User: The target is the ribosomal silencing factor RsfS from Eubacteriales.

Target sequence: MVDKKILDLATQIAGILEEKKAQDVRIFRVADRTVIADYFVIATGTSSTHVKALTDEVEFKLGEEGKYPTHSEGYDHAGWIVLDYDSILVHVFQKDSREFFKLEKLWADAEEIKSHMDAKKEGNGK

Starting nanobody, numbered sequentially along the chain: DVQLVESGGGLVQPGGSLRLSCAASESDFSRSIMAWYRQGPGEQRELVAVITVKGLALYADSVKGRFTISRDNAKNMVYLLMSNLRPEDTAVYYCNRLWNGPWGQGTQVTVSS

In silico complex, binder last:
Amino acid sequence: MVDKKILDLATQIAGILEEKKAQDVRIFRVADRTVIADYFVIATGTSSTHVKALTDEVEFKLGEEGKYPTHSEGYDHAGWIVLDYDSILVHVFQKDSREFFKLEKLWADAEEIKSHMDAKKEGNGK
Amino acid sequence: DVQLVESGGGLVQPGGSLRLSCAASESDFSRSIMAWYRQGPGEQRELVAVITVKGLALYADSVKGRFTISRDNAKNMVYLLMSNLRPEDTAVYYCNRLWNGPWGQGTQVTVSS
Repeated sequence: MVDKKILDLATQIAGILEEKKAQDVRIFRVADRTVIADYFVIATGTSSTHVKALTDEVEFKLGEEGKYPTHSEGYDHAGWIVLDYDSILVHVFQKDSREFFKLEKLWADAEEIKSHMDAKKEGNGK
Repeated sequence: DVQLVESGGGLVQPGGSLRLSCAASESDFSRSIMAWYRQGPGEQRELVAVITVKGLALYADSVKGRFTISRDNAKNMVYLLMSNLRPEDTAVYYCNRLWNGPWGQGTQVTVSS
């Protein structure tokens, strides 16, 4: 269904970020809390260079499938980069910025999607 | 060059409200995360609130629930509505792109009985 397709894309993005060693990758369903997007994908990079590399990789991989962000912001400083895929907002923070802003706690009742963590358990040999 | 003009500061009693405005002349304003900062007497400039192009707003813990940031992308304006003001909110307030310079003159907010 349409929501399944959007969730699959959010999960794909989380997988790309995890493959590139992003920390603490989480997915939240926010459709019932805001009109801004249906899902947030939130991740942490270890440096400004790593944050840029993470978002570059998302854009590269999705671009191979003809999918492009309608907007991006924050790239120059890379303390917090946002990629806007309409129904999905991708947020990649440096650690200090993530701890400061606490975006994932903005709506305490938002559903967290954990299926990408299950794939991580099965595939990546913890 | 970015030109930033903050306004709306003043003297207010504890518990009062003020609305700050920021006019930016940068043509790329609508593609930037915008922020309000403040610098109190003898203190370092600190981040107060941010707002993304799409309107997602986030706040420092010290002002959460009392301050509201907003933006008008068509007019290149950022606003900060400050409610339930406290003496510790006394500072010069600045707007800018998140983690960027140069800085404007700022606008003084003084909360005093």

Expert: All structures and binding effects discussed here are predicted by computation, not measured in a laboratory.

User: What happens with Ser32 to Asp and Ile33 to Asp in the binder's CDR1?

Expert: Ser32 grazes the target's Glu73, while Ile33 rests against Glu73 and Trp80. The modelled interface deteriorates sharply, leaving no reliable pose. Both substitutions put negative charge near a glutamate, and one removes a hydrophobic partner for Trp80, so either could be responsible. The starting design remains the template, the best so far.

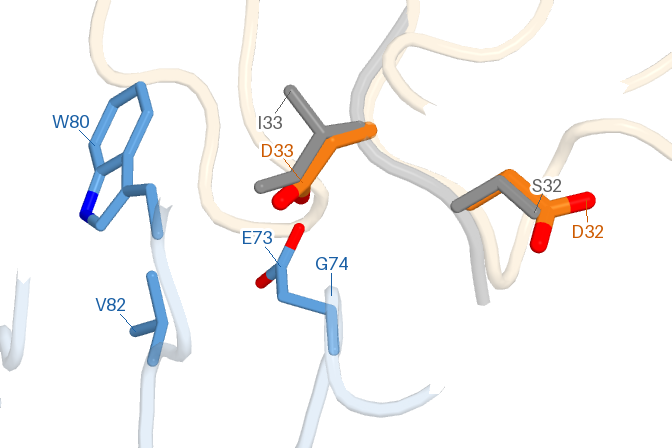
Ser32 to Asp and Ile33 to Asp near target Glu73 and Trp80, with old side chains gray, new ones orange and target residues blue. Throughout, dashed lines are the polar contacts of just the one model drawn; the text goes by what most predictions agree on, which may be fewer bonds.

User: What about Leu58 to Ile in CDR2?

Expert: Leu58 touches the target's Trp80, Phe101, Leu103 and Leu106. Predicted affinity rises, and Ile58 enters the template. It keeps only the aromatic partners. Elsewhere, binder Arg31 gains a backbone hydrogen bond to target Gly74, while binder Val50 leaves Trp80 and binder Asp61 loses its salt bridge to target Lys102. Perhaps the nanobody settles differently, since the local contacts alone do not explain the gain.

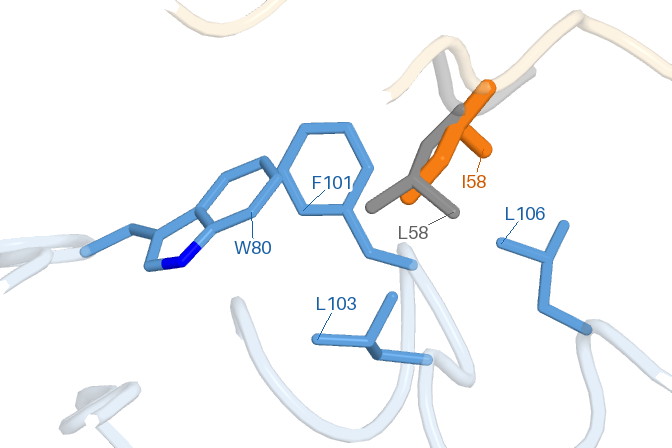
Leu58 to Ile beside target Trp80, Phe101, Leu103 and Leu106.

User: How do Leu56 to Lys and Leu98 to Val fare together?

Expert: Leu56 in CDR2 lies against the target's Phe40, Leu103, Leu106 and Trp107, and Leu98 in CDR3 meets Phe101. The pair brings a large predicted loss, with no dependable placement of the binder. Burying lysine's charge in a hydrophobic patch is probably costly, though the shorter valine may contribute.

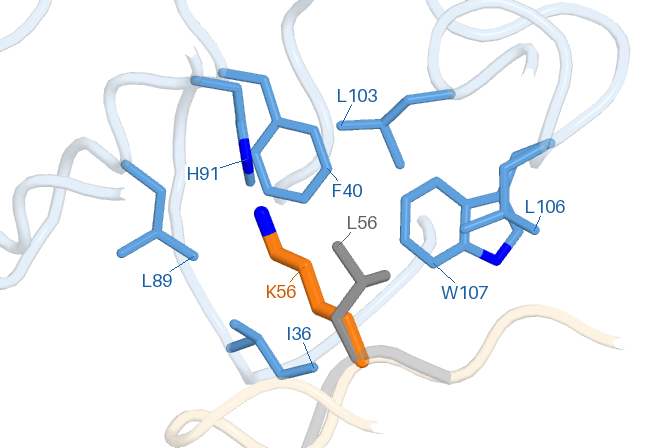
Leu56 to Lys among target Phe40, Leu103, Leu106 and Trp107.

User: And Trp99 to Phe in CDR3?

Expert: Trp99 contacts the target's His77, Gly79, Trp80, Ser97 and Phe101. The ranking is essentially unchanged, so the template keeps tryptophan. Phenylalanine retains His77, Gly79 and Phe101, suggesting that a smaller aromatic ring supplies the packing that matters.

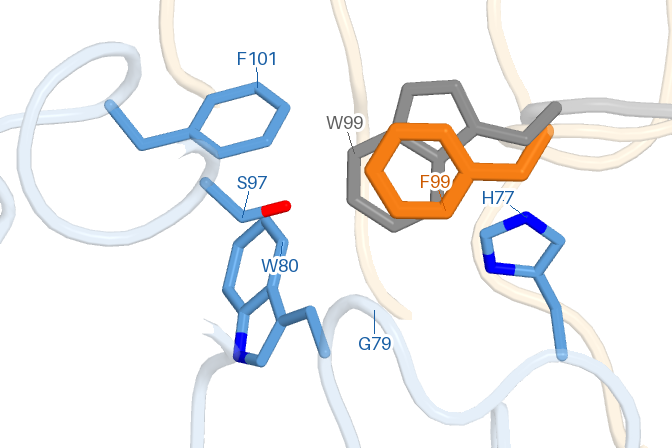
Trp99 to Phe with target His77, Gly79, Trp80, Ser97 and Phe101.

User: What does Ile58 to Pro do?

Expert: Ile58 sits on the target's Trp80 and Phe101. With proline, the design ranks worse. It keeps both partners and adds Leu103, and the binder's Val50 and Asp61 regain their earlier contacts, but the Arg31 bond to target Gly74 disappears. This resembles the starting arrangement, and proline may also strain the binder's strand.

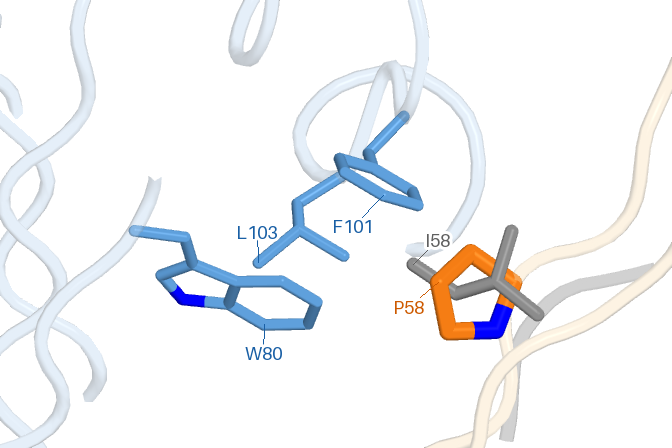
Ile58 to Pro next to target Trp80, Phe101 and Leu103.

User: What about Arg31 to Asn in CDR1?

Expert: Arg31 hydrogen-bonds to the target's Gly74, backbone to backbone. Predicted affinity holds about level, and the template stays as it is. Asparagine makes the same bond, as is reasonable for a contact that uses no side-chain atoms.

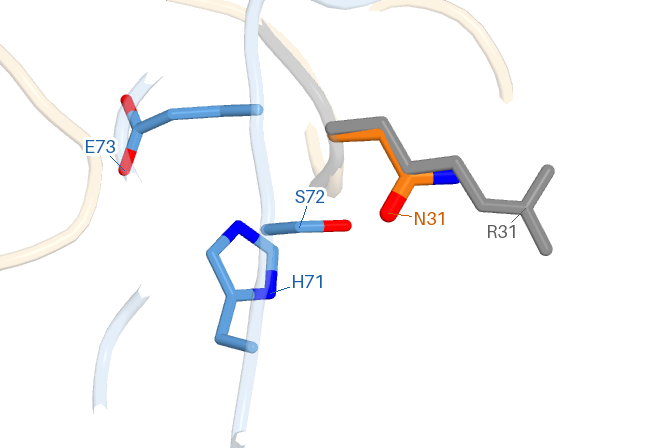
Arg31 to Asn near target His71, Ser72 and Glu73.

User: Suppose Val53 to Tyr is combined with Trp99 to Phe?

Expert: Val53 in CDR2 touches the target's His71 and Glu73, with a backbone hydrogen bond to the latter, while Trp99 spans His77, Gly79, Trp80, Ser97 and Phe101. This variant comes out ahead in the prediction, and both substitutions join the template. Tyr53 keeps the hydrogen bond and leans on His71, and Phe99 holds His77, Gly79 and Phe101. Because Phe99 alone was neutral, tyrosine probably supplies the gain, perhaps by offering the histidine a broad ring.

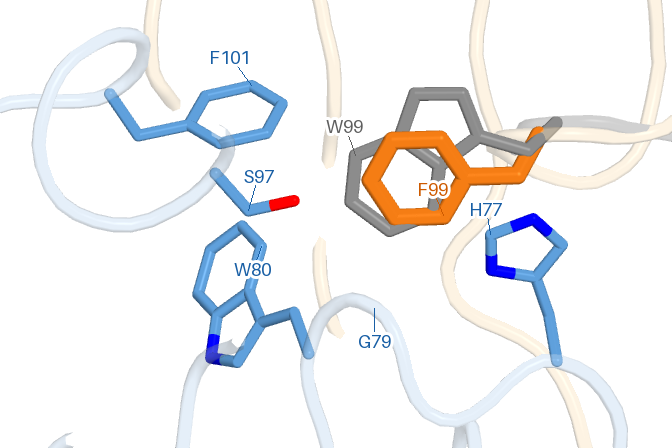
Trp99 to Phe amid target His77, Gly79, Trp80, Ser97 and Phe101.

User: What comes of Lys54 to Pro with Leu98 to Pro?

Expert: Lys54 in CDR2 forms a salt bridge with the target's Asp84, hydrogen-bonds to the backbone of Ile36 and Asp86, and lies along Ile36 and Leu89. Leu98 touches Trp80 and Phe101. Predicted affinity falls steeply, and no trustworthy pose emerges. Proline cannot replace lysine's polar interactions, and either proline could distort its loop.

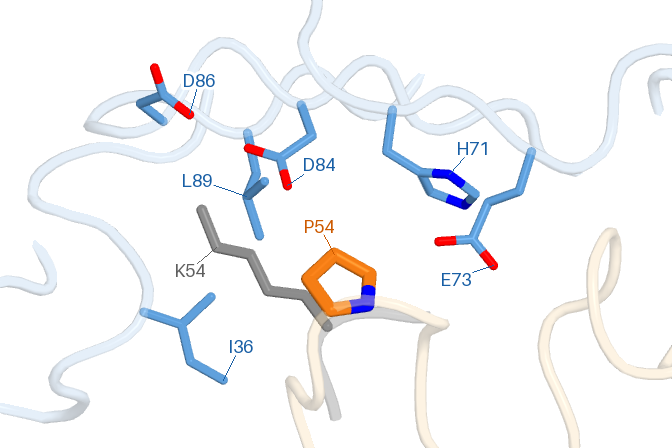
Lys54 to Pro near target Ile36, Asp84, Asp86 and Leu89.

User: How about Ile58 to Thr?

Expert: Ile58 is nestled against the target's Trp80 and Phe101. The step ranks far worse. The binder shifts, Thr58 meets Trp107 instead, and binder Leu56 loses target Leu103. Threonine branches like isoleucine but is smaller and polar, which likely suits the aromatic surface poorly.

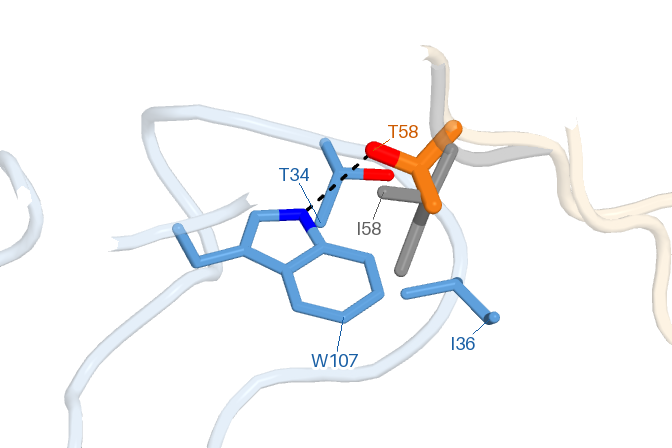
Ile58 to Thr with target Thr34, Ile36 and Trp107.

User: And Lys54 to Met alongside Leu56 to Tyr?

Expert: Lys54 ties into the target's Asp84, Ile36 and Asp86, and Leu56 covers Phe40, Leu103 and Trp107. The modelled interface deteriorates badly. In a shifted pose, Met54 touches Thr34 and Phe40, and Tyr56 touches Leu106. The binder's CDR1 leaves target His71, Glu73 and Gly74, and its Arg31 takes over the salt bridge to Asp84. That suggests the site favors a positive partner, although tyrosine's bulk could also drive the move.

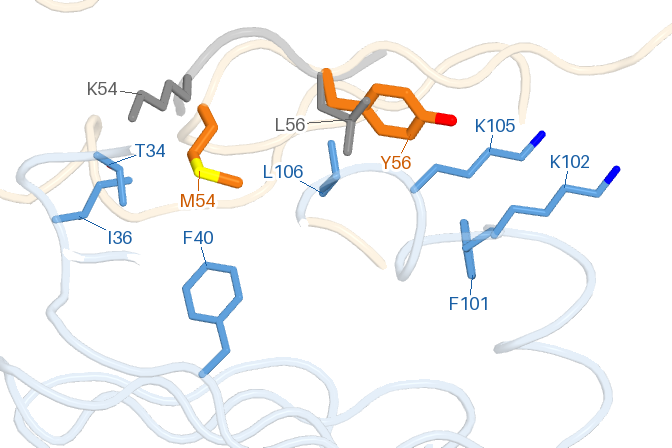
Lys54 to Met and Leu56 to Tyr with target Thr34, Ile36, Phe40 and Leu106.

User: What about Arg31 to Asn together with Ser32 to Tyr?

Expert: In this template, Arg31 has a salt bridge to the target's Asp76 as well as its Gly74 bond, and Ser32 brushes Glu73 and Gly74. The variant falls well behind in the prediction. Asn31 loses both interactions, instead touching His71 and bonding to it through the backbone, while Tyr32 only skims Glu73. Asn31 was harmless earlier, so the bulky tyrosine may be displacing the loop, but it was not tested alone.

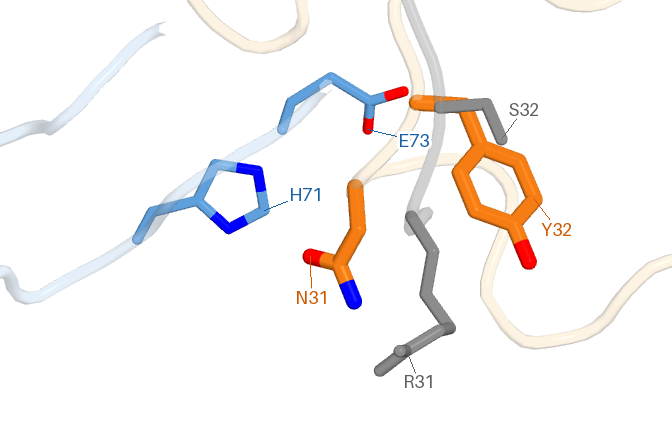
Arg31 to Asn and Ser32 to Tyr beside target His71 and Glu73.

User: How does Tyr53 to Val with Phe99 to Leu turn out?

Expert: Tyr53 engages the target's His71 and Glu73, and Phe99 lies on His77, Gly79 and Phe101. There is a heavy predicted loss, and the binder's position becomes uncertain. Val53 held a pose earlier alongside Phe99, which suggests that position 99 needs a flat aromatic ring, on top of the cost of removing tyrosine.

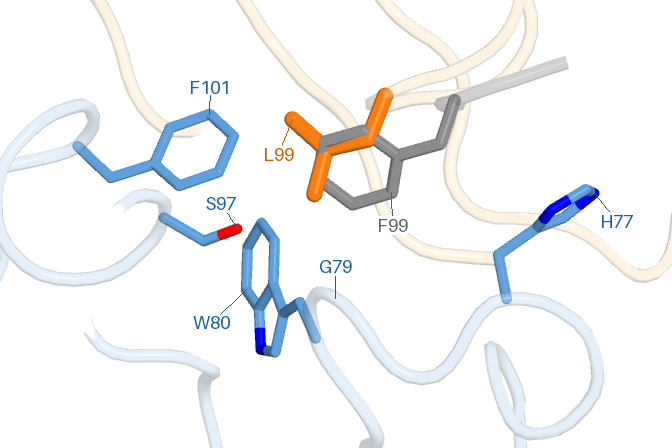
Phe99 to Leu near target His77, Gly79 and Phe101.

User: What if Tyr53 to Val is paired with Ile58 to Leu?

Expert: Tyr53 rests on the target's His71 and bonds to Glu73, while Ile58 meets Trp80 and Phe101. Predicted affinity falls a long way. Val53 keeps the Glu73 bond but misses His71, and Leu58 again reaches Leu103 and Leu106 as well. The binder's Ser30 and Arg31 lose their backbone bonds to target His71 and Gly74. Both earlier gains are undone, hinting that these CDR2 residues help seat CDR1.

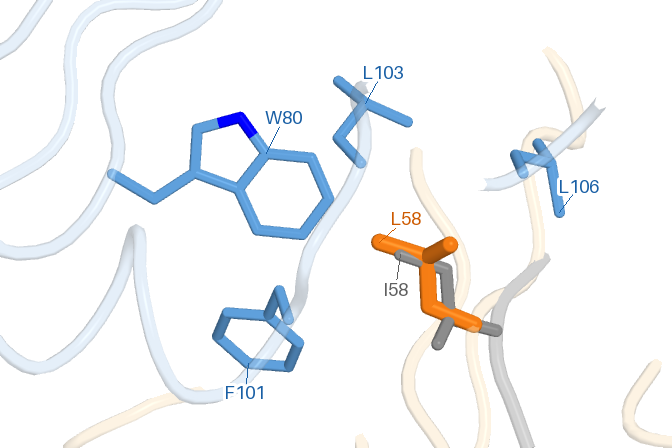
Ile58 to Leu against target Trp80, Phe101, Leu103 and Leu106.

User: And Tyr53 to Asn by itself?

Expert: Tyr53 has its side chain on the target's His71 and its backbone bonded to Glu73. The design ranks much worse and has no convincing pose. Asparagine could in principle make the same backbone bond, so the side chain seems to matter: a small polar group may pack less well than either tyrosine or valine.

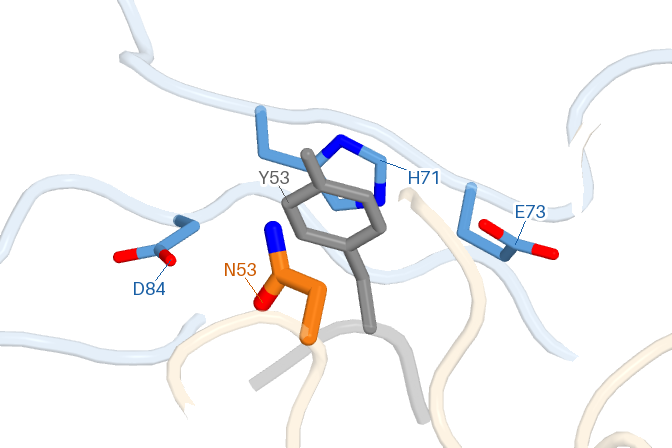
Tyr53 to Asn near target His71, Glu73 and Asp84.

User: What follows from Tyr53 to Ala and Lys54 to Asp?

Expert: Tyr53 contacts the target's His71 and Glu73, and Lys54 binds into the site formed by Asp84, Ile36 and Asp86. The modelled interface deteriorates severely, with no credible docking. Alanine removes the ring, and aspartate would face a like charge and backbone carbonyls. Both are plausible causes.

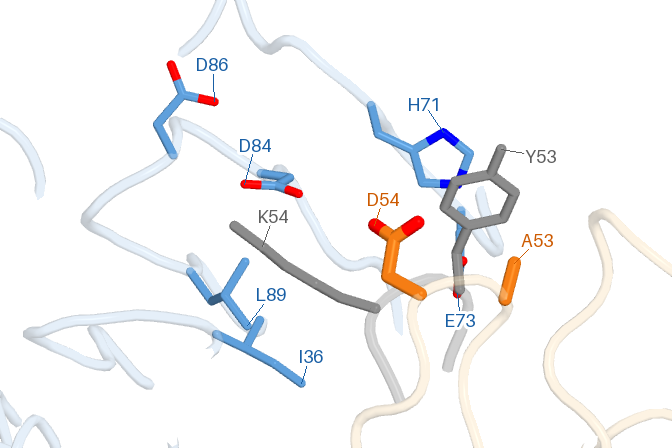
Tyr53 to Ala and Lys54 to Asp with target Ile36, His71, Glu73, Asp84 and Asp86.

User: How about Ser32 to Gln with Ile58 to Phe?

Expert: Ser32 lightly touches the target's Glu73 and Gly74, and Ile58 contacts Trp80 and Phe101. The pair comes out behind in the prediction. Gln32 just reaches Glu73 and Asp76, while Phe58 spreads over Trp80, Phe101, Leu103 and Leu106. As with leucine, wider contact accompanies a poorer result, so shape may matter more than coverage, though glutamine could share the blame.

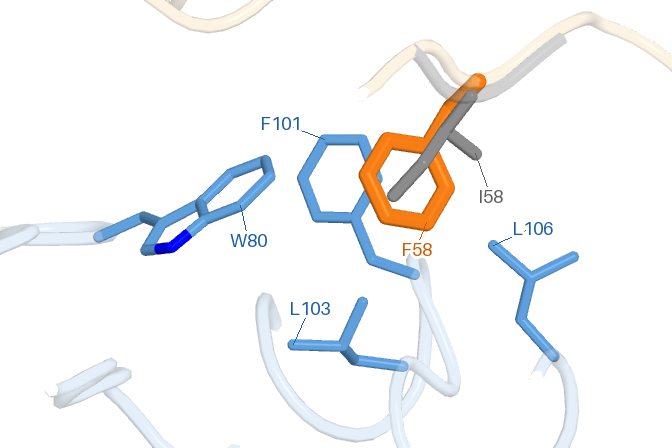
Ile58 to Phe among target Trp80, Phe101, Leu103 and Leu106.

User: What do Ser32 to Gly and Leu98 to Phe do?

Expert: Ser32 sits at the edge of the target's Glu73 and Gly74, and Leu98 fits against Trp80 and Phe101. A large predicted loss follows, without a reliable pose. Glycine may loosen CDR1, or phenylalanine may crowd the target's rings, and this step cannot separate the two.

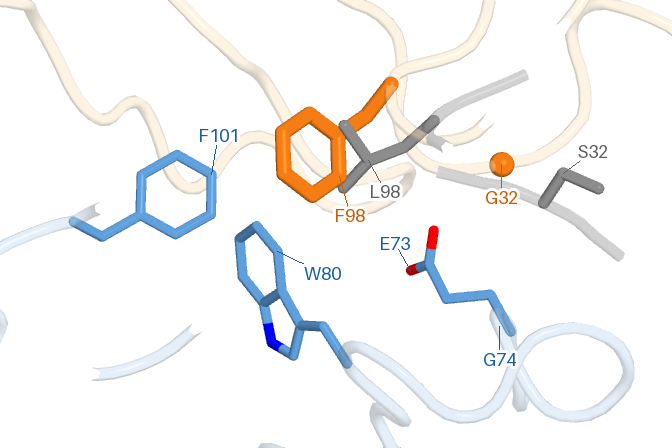
Ser32 to Gly and Leu98 to Phe near target Glu73, Gly74, Trp80 and Phe101.

User: And Ser30 to Glu plus Ile58 to Val?

Expert: Ser30 in CDR1 makes a backbone hydrogen bond to the target's His71, and Ile58 lies on Trp80 and Phe101. This ranks far below the template. Glu30 finds no lasting contact, and Val58 touches only Leu106. Valine may be too short to hold the aromatic pair, and glutamate may be unwelcome near the target's acidic residues.

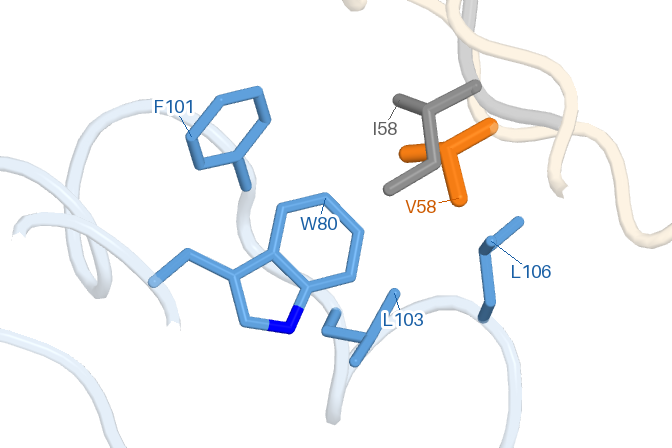
Ile58 to Val with target Trp80, Phe101, Leu103 and Leu106.

User: What about Arg31 to Asn with Thr52 to Ile?

Expert: Arg31 bonds to the target's Gly74 and pairs with Asp76, while Thr52 in CDR2 touches Trp80. The modelled interface improves, and both substitutions enter the template. Asn31 keeps the Gly74 bond without the salt bridge. Ile52 contacts Val82 as well as Trp80, and binder Leu56 trades target Leu103 for Leu106. Replacing a hydroxyl with hydrocarbon on this nonpolar surface is the likelier benefit, since Asn31 was neutral on an earlier template, but Ile52 was never tried alone.

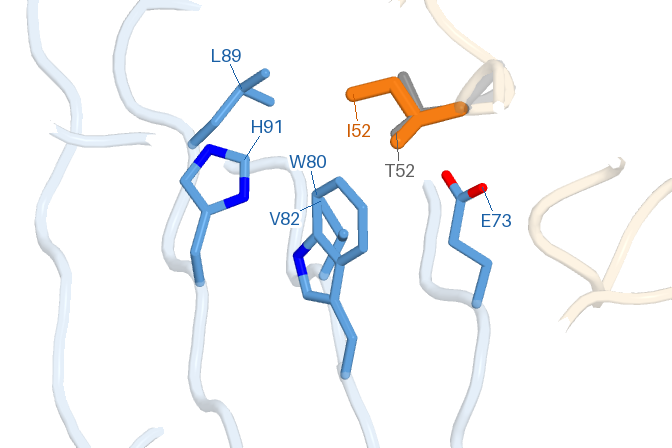
Thr52 to Ile beside target Glu73, Trp80 and Val82.

User: Which design is best overall, and what does this target want from a binder?

Expert: That last template ranks best, far ahead of the start, with a confidently predicted interface. It carries Asn31, Ile52, Tyr53, Ile58 and Phe99.

Final sequence: DVQLVESGGGLVQPGGSLRLSCAASESDFSNSIMAWYRQGPGEQRELVAVIIYKGLAIYADSVKGRFTISRDNAKNMVYLLMSNLRPEDTAVYYCNRLFNGPWGQGTQVTVSS

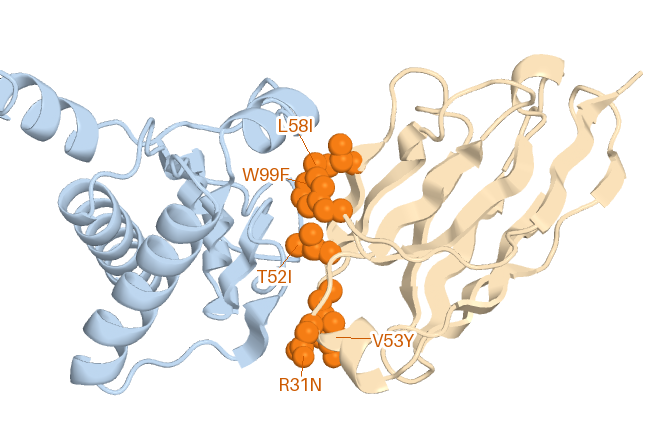
The whole final complex, with the target pale blue, the binder pale orange and side chains that differ from the start as orange spheres.

The predictions favor well-fitted hydrophobic side chains around the target's Trp80 and Phe101, supplied by binder Ile33, Leu47, Val50, Ile52, Ile58 and Leu98. Position 58 is especially particular, with isoleucine ahead of every alternative tried. Binder Leu56 covers the neighboring target patch of Phe40, Leu106 and Trp107, and position 99 appears to need an aromatic ring, either phenylalanine or tryptophan.

Around that core, they favor binder Tyr53 against target His71, and the positive charge of Lys54 at target Asp84. Backbone hydrogen bonds from binder positions 30, 31 and 53 hold target His71, Gly74 and Glu73, with either arginine or asparagine acceptable at 31.

They argue against proline at 58 and small polar residues at 53 or 58. On the weaker evidence of paired substitutions, they also discourage charges on the hydrophobic patches, acids near the target's Glu73 or Asp84, and replacing binder Ser32, Lys54 or Leu98.